Our target was a bacterial SRPBCC domain-containing protein, with this sequence: MALSLLGRKNVHAELMIPAPAEAIWSVLTDAEGYQDWNPVFTSVTGEYRPGAKMAYLMRDKSGNETDVTASVAKLDEARELNQFGGIRGILTFDHHWLLEPVEGGIRVTQHEEYRGIGVWFWDPSWFKTAYERANEALRDRVLGNVEEETAP

The starting binder was a 121-residue nanobody: EVQLVESGGGLVQAGGSLRLSCAASGRTDSIDDMGWFRQAPGKERTFVARIWLSTGSTYYADSVKGRFTISRDNAKNTVYLQMNSLKPEDTAIYYCAARRFTPRYTLYKYWGQGTQVTVSS

Folding the sequences together gives this model.
């Protein structure tokens, strides 16, 4: 009989974006656009639909890229994108993008839970930093850059 | 095709007020937000304020918070910038800008000709 077989860890990153939830959501669910803004997930293949399998290239701290596959577990328009992946029993991840109305805008959260025996041999702390950078890049994308071509 | 026409600029003494207007015409049903940018002599154009037309949500550069107010009249396809407590540092050409927001193209595409605001000390 097992007393405790599987480890559990999580990471959490959030910030407020002063924009409508629908604008933020359109960026988060445009898979092909990730390469233009997301410093962590540099390529995304697939279409965001409930049950869809999405393929990611994830850039680590050293610039190396790793293939990651995730299934869309929940797709709640302009509120939550939940994705699940990994190998059950060894190491799984359960990632959430959450969009919550607050005064002044939308609180955008990335929350990810890791489970499995592999958790005991793996440190997710870099992912907190990576998700903070991705949140900042998302904010900058949504708020936009000045278009110089049309100015006098 | 969207055309933007600014008005309301001029010369004002420090501490004074001005109200800028920007009228949009053409295919305005595709515009998601409008805003104001400014360019002082010898400097890059910088963000001043924006308003999302569907929600009325407003956002301001730190340098103008509490002094400037952006507002909209969707029936007239017009946005306004009320500028109070003006300082010489606010001297610039003020440009109205608009965009159709998409996840792939988030830059402001449509720009007015600009209106000069000069604040004398």
């Amino acid at each position: 009989m097992a007393l405790s077989l599987l480890g559990r860890k999580n990471v959490h990153a959030e910030l407020m974006i002063p924009a409508p939830a629908e604008a933020i959501w359109s960026v988060l669910t445009d898979a092909e656009g990730y390469q233009d803004w997301n410093p962590v997930f540099t390529s995304v293949t697939g279409e965001y639909r409930p049950g869809a399998k999405m393929a990611y290239l994830m850039r680590d701290k050293s610039g190396n890229e790793t293939d990651v596959t995730a299934s869309v577990a929940k797709l709640d328009e302009a509120r939550e994108l939940n994705q699940f992946g990994g190998i059950r029993g060894i190491l799984t991840f359960d990632h959430h993008w959450l969009l919550e109305p607050v005064e002044g805008g939308i609180r955008v959260t990335q929350h990810e839970e890791y489970r499995g025996i592999g958790v005991w041999f793996w440190d997710p702390s870099w992912f907190k930093t990576a998700y903070e950078r991705a949140n900042e890049a998302l904010r900058d994308r949504v708020l936009g850059n000045v278009e110089e071509e049309t100015a006098p | 095709e969207v055309q933007l026409v600014e008005s309301g600029g001029g010369l004002v003494q420090a501490g004074g007020s001005l109200r800028l207007s920007c009228a949009a015409s053409g295919r305005t049903d595709s515009i998601d937000d409008m805003g104001w940018f400014r360019q002082a002599p010898g400097k890059e154009r910088t963000f001043v304020a924006r308003i999302w037309l569907s929600t009325g949500s407003t956002y301001y550069a730190d340098s103008v918070k509490g002094r400037f107010t952006i507002s909209r009249d969707n029936a007239k396809n017009t946005v306004y910038l009320q500028m109070n407590s003006l300082k010489p540092e606010d001297t610039a050409i003020y440009y109205c800008a608009a965009r159709r927001f998409t996840p792939r193209y988030t830059l402001y595409k449509y720009w007015g000709q600009g209106t000069q605001v000069t604040v004398s000390s």

The site ran from the target's P18–P20 loop, along the helical surface at A23, S26 and V27, to the acidic D30 and E32. It also took in the helical stretch around R141 to E147 and the tail beyond. The binder's CDR2 lay against the P18–P20 loop, CDR3 spanned the helices, and framework residues met V146 and the tail.

Every structure and outcome here was computed, and none was measured in an assay. Residues are numbered sequentially along each chain, without an antibody numbering scheme. Each round made one or more swaps in the best binder so far, which we'll call the template.

## Round 1: Y108K

Consider Y108K, in CDR3, where the tyrosine only grazed the target's N145 and E147. Relative to the template, predicted affinity fell sharply. The variant could not be placed reliably on the target. So slight a contact hardly explains that, but the ring may have helped support the loop in a way a flexible, charged lysine could not.

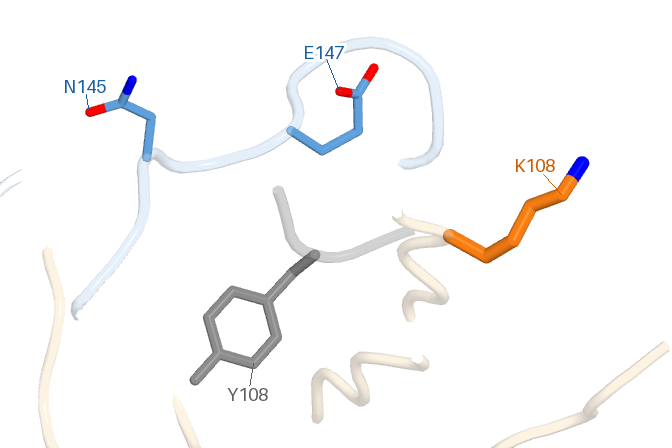
Y108K laid onto the earlier pose near target N145 and E147, with the old side chain gray, the new one orange and the target's residues blue. Here and below, any dashes link polar atoms that lie close in one sampled model; the text counts only contacts that most of the models share.

## Round 2: T106K and Y108R

Next came T106K with Y108R, both in CDR3. The threonine had rested against target R141 and hydrogen-bonded to its backbone, while the tyrosine made that same glancing contact. The thing to know about this pair is that it greatly weakened the predicted interaction. No dependable pose emerged. Lysine beside R141 could bring like charges together, but the ring at 108 was gone too, so neither swap can be singled out.

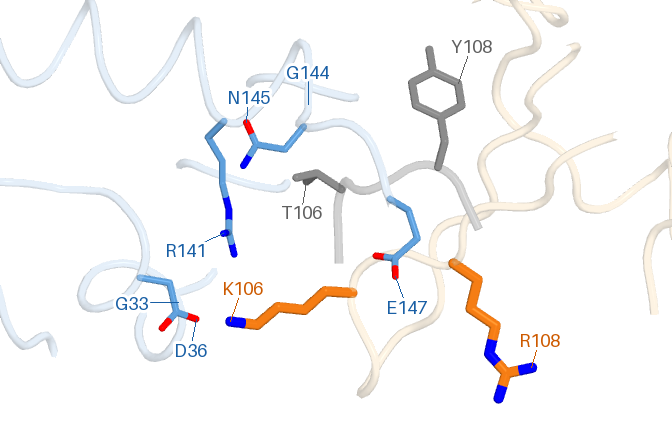
T106K and Y108R laid onto the earlier pose, near target R141, G144, N145 and E147.

## Round 3: R99F

The binder's R99, also in CDR3, made a hydrogen bond to the backbone of target V142. Carrying R99F, the nanobody was predicted to be a far weaker binder than the template. Its position on the target became uncertain. Phenylalanine's side chain cannot donate a hydrogen bond, which suggests that this spot needed a polar partner.

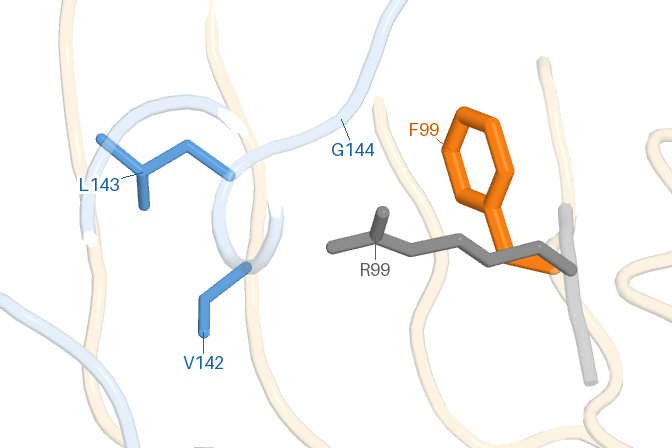
R99F laid onto the earlier pose beside target V142, L143 and G144.

## Round 4: R99Q, F101Y, Y105F and L107V

This round combined R99Q, F101Y, Y105F and L107V in CDR3. Besides R99's bond to target V142, F101 had nestled against A23, V27 and V142, Y105 had brushed E147, and L107 had leaned on N145 and E147. All told, the variant bound much more weakly in the model, and it had no convincing placement. Glutamine might not reach as far as arginine, and tyrosine would bring a hydroxyl to a greasy patch, but the causes cannot be separated.

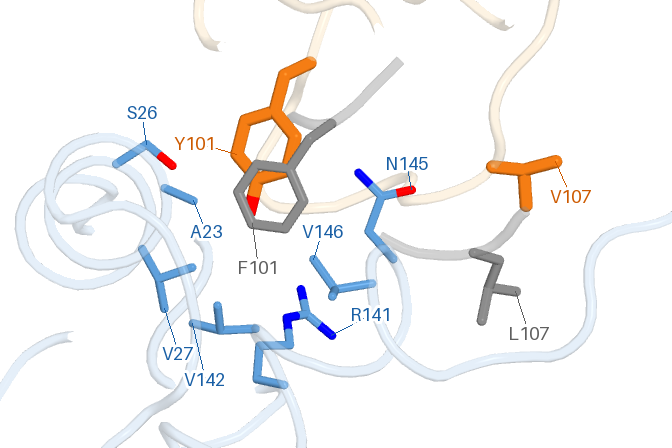
F101Y and L107V, with target A23, V27, V142, N145 and V146 among the residues drawn.

## Round 5: K109R

The backbone of K109, late in CDR3, was hydrogen-bonded to target T150. When K109R was made, predicted binding stayed about where it was, so the template stood. The pose shifted, the arginine found no lasting partner, and binder L107 lost touch with target E147. Apparently this version of the complex could do without the bond to the tail.

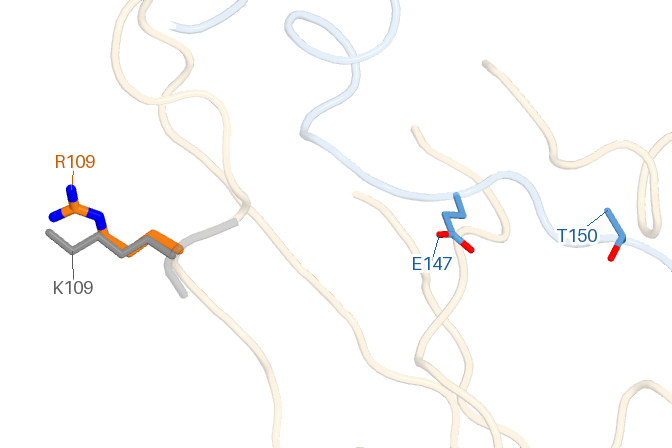
K109R with target E147 and T150.

## Round 6: P103T and R104Q

In the middle of CDR3, P103 sat against target S26, V27 and D30, with a backbone hydrogen bond to R141. Its neighbor R104 formed salt bridges with target D30 and E32. P103T and R104Q together strongly disfavored predicted binding, and the model could not settle on a pose. Losing proline's rigidity, arginine's charge or both could have been responsible.

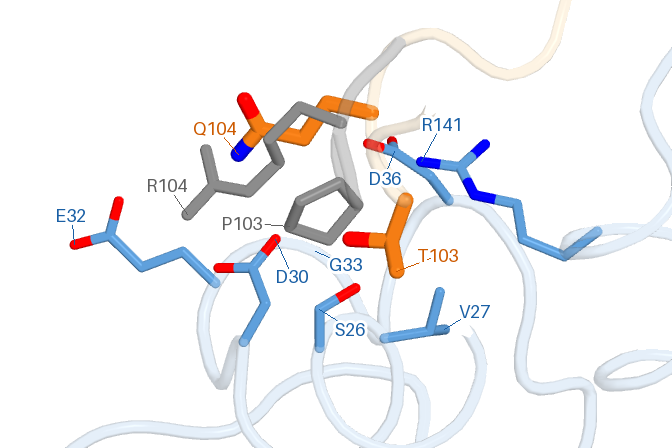
P103T and R104Q laid onto the earlier pose, near target S26, V27, D30, E32 and R141.

## Round 7: S54E and T106S

Now consider S54E in CDR2, where the serine had no regular partner, together with T106S at the contact with target R141. Computed affinity dropped far below the template's, and no trustworthy pose remained. Serine keeps threonine's hydroxyl but lacks its methyl group, which may have mattered for packing. The added negative charge at 54 was also a possible cause.

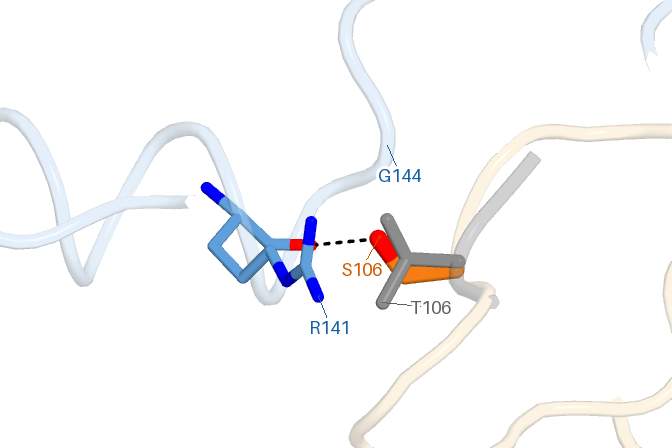
T106S beside target R141 and G144.

## Round 8: T106P and L107R

T106P and L107R replaced adjacent CDR3 residues, the threonine that met target R141 and the leucine that met N145 and E147. This pair weakened the predicted interaction and left the placement in doubt. Proline has neither a hydroxyl nor a backbone NH, and it restricts a loop's shape. That made it a plausible cause, though it was never tried alone.

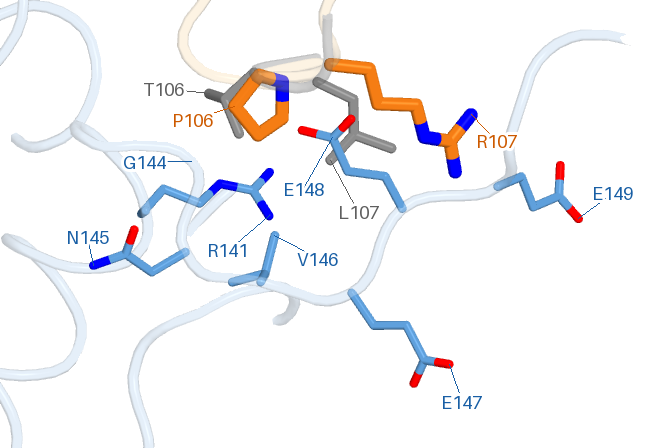
T106P and L107R along the target stretch from R141 to E149.

## Round 9: P103V and Y108F

P103V changed the proline lying against target S26, V27 and D30, and Y108F took the hydroxyl off the tyrosine skimming N145 and E147. With both, the nanobody was expected to be a weaker binder than the template. Its pose was unresolved. Since phenylalanine preserved the ring, the lost proline was the likelier explanation, but that is only an inference.

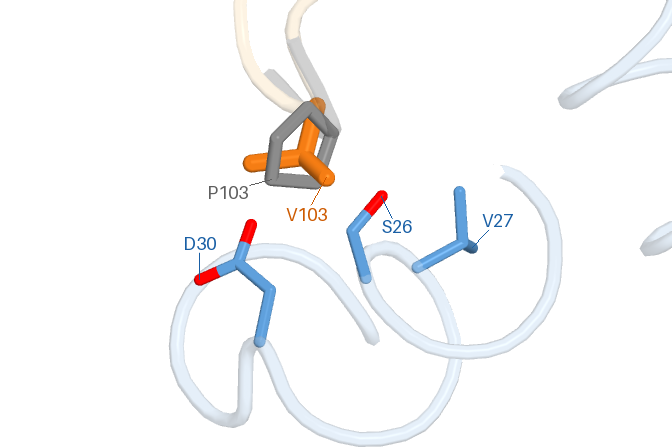
P103V facing target S26, V27 and D30.

## Round 10: Y59L, R99S, P103T and Y108R

Here Y59L, in CDR2, joined R99S, P103T and Y108R. Y59 had rested on target P18, R99 had bonded to V142, P103 had covered S26, V27 and D30, and Y108 had lightly met N145 and E147. Altogether, the variant was predicted to bind far more weakly, with no reliable arrangement on the target. Swaps at 99 and 108 had each been costly alone, so we learned little about leucine at 59.

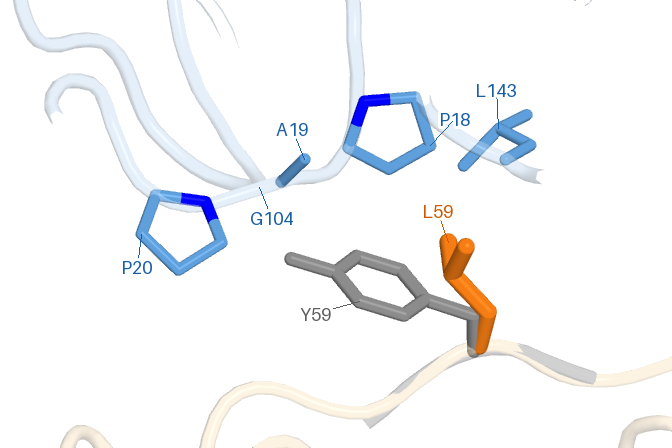
Y59L laid onto the earlier pose, near target P18, A19, P20 and L143.

## Round 11: R104G and K109P

R104G removed the binder's salt bridges to target D30 and E32, and K109P replaced the residue bonded to T150. With these swaps, predicted binding stayed roughly put, and the template was unchanged. The nanobody, however, took a different pose, with its G104 just brushing target L98 and P109 making no persistent contact. The result therefore did not show that the salt bridges were dispensable in the original pose.

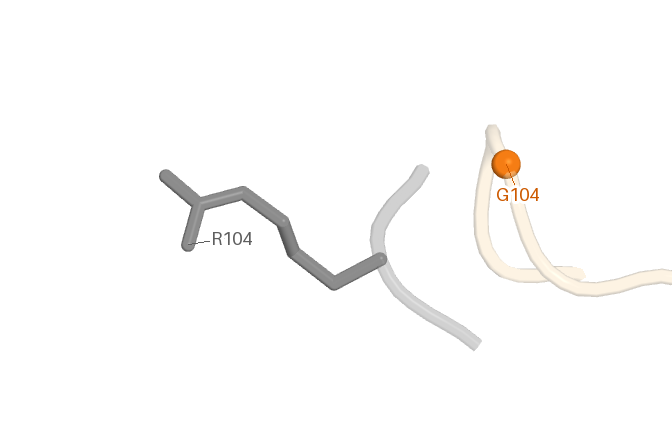
R104G, with the old binder laid onto the new pose and no target residue close enough to draw.

## Round 12: Y59H and L107K

Y59H changed the CDR2 ring lying on target P18, and L107K changed the CDR3 leucine beside N145 and E147. Together they favored predicted binding, and this variant became the template.

Histidine kept the P18 contact, lysine lay against E147, and binder R99 gained a hydrogen bond to the backbone of target L143. A smaller, polar ring may have fitted better at 59, or a positive charge may have suited the acidic surroundings of 107. Neither swap was isolated.

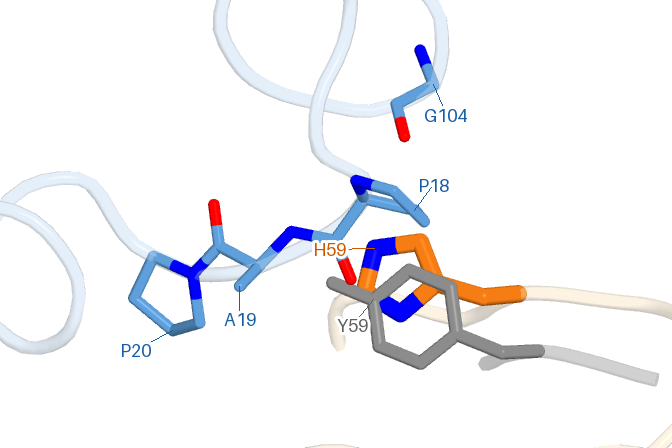
Y59H beside target P18, A19, P20 and G104.

## Round 13: S57Y

Consider S57Y, at a CDR2 serine that had no stable contact with the target. Predicted affinity rose far above the template's, and the swap was carried forward.

The tyrosine spread across target P18, A19 and P20 and reached the target's G104 and G105. Elsewhere, framework F47 picked up target V146, while R99 gave up its new bond to L143. Prolines, alanine and glycines offer a surface that a flat ring can approach closely, so the gain probably came from covering an area serine was too small to reach.

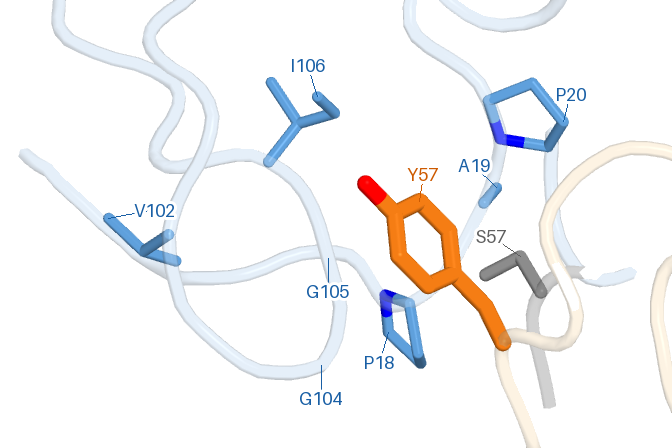
S57Y with target P18, A19, P20, G104 and G105.

## Round 14: D32N, R100E, K107R and Y108F

This round brought D32N in the binder's CDR1, with R100E, K107R and Y108F in CDR3. D32 and R100 had no consistent partners. By now K107 lay against target E149, which Y108 only skimmed. The set strengthened the predicted interaction and gave us a new template.

None of the new residues held a steady contact. Binder W52 gained target V142, and F101 lost V27. These changes do not clearly explain the improvement, which may have come indirectly through loop shape or charge. Phenylalanine at 108 and arginine at 107 were at least tolerated in this setting.

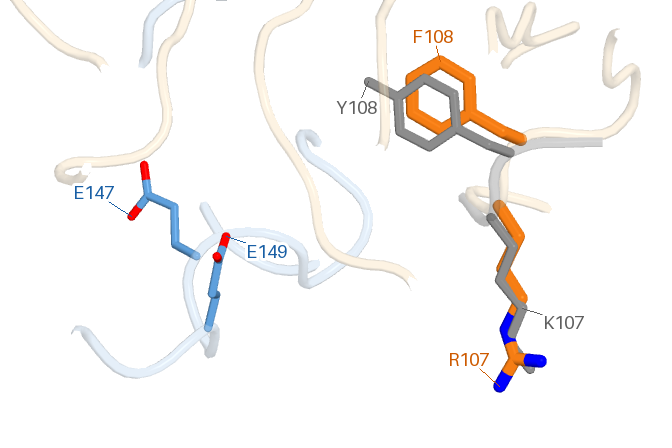
K107R and Y108F near target E147 and E149.

## Round 15: R50L and P103Y

The CDR2 residue R50 lay against target L143 and hydrogen-bonded to its backbone, while P103 still met S26, V27, D30 and R141. Carrying R50L and P103Y, the nanobody was predicted to bind more weakly, so we kept the template.

Tyrosine preserved the proline's contacts, including the backbone bond to R141, although binder R104 lost target G33. Leucine made no hydrogen bond and scarcely reached L143. That points toward R50L as the costlier swap, without isolating it.

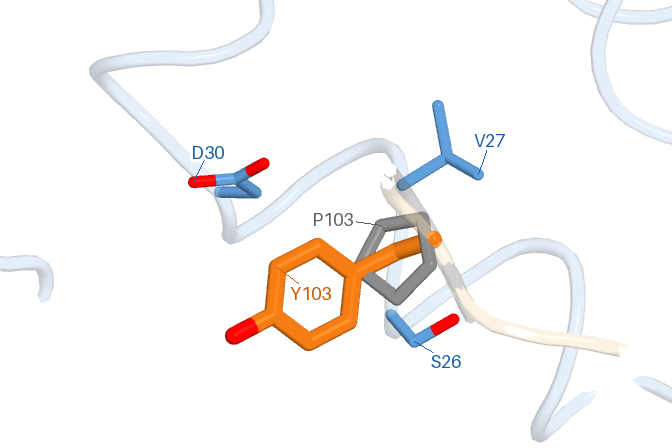
P103Y against target S26, V27 and D30.

## The design and its target

The best design came from round 14 and carried D32N, S57Y, Y59H, R100E, L107R and Y108F. It had a confidently modelled interface and was predicted to bind far better than the starting nanobody.

Its sequence was: EVQLVESGGGLVQAGGSLRLSCAASGRTDSINDMGWFRQAPGKERTFVARIWLSTGYTHYADSVKGRFTISRDNAKNTVYLQMNSLKPEDTAIYYCAAREFTPRYTRFKYWGQGTQVTVSS

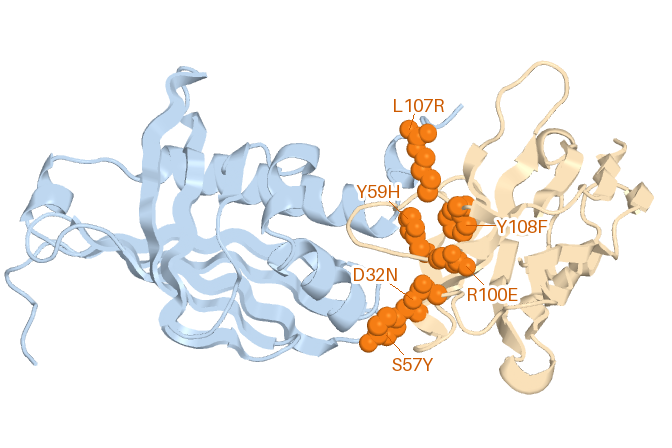
The final complex, with the target pale blue, the binder pale orange and the side chains that differ from the start shown as orange spheres.

So what did this target want? The predictions favored aromatic cover over its P18–P20 loop. Tyrosine at binder position 57 was the clearest gain, alongside W52, T55 and H59, which in the end also hydrogen-bonded to target E147. Hydrophobic rings suited the helices too, with binder F101 on A23 and V142, and F37 and F47 on V146. The early contacts with the target's tail were absent from the final interface.

The predictions also favored long hydrogen-bond donors, the binder's R50 and R99, for the backbone of target L143 and V142. In this pose, binder R104 supplied positive charge for target D30 and E32. Proline at 103 and threonine at 106 looked worth keeping, though they were only ever changed alongside other swaps.

The clearest things to avoid, on these predictions, were phenylalanine at 99 and lysine at 108. More tentatively, they argued against shortening R50 to leucine, and for keeping an aromatic ring at 108 even though it had no steady contact with the target.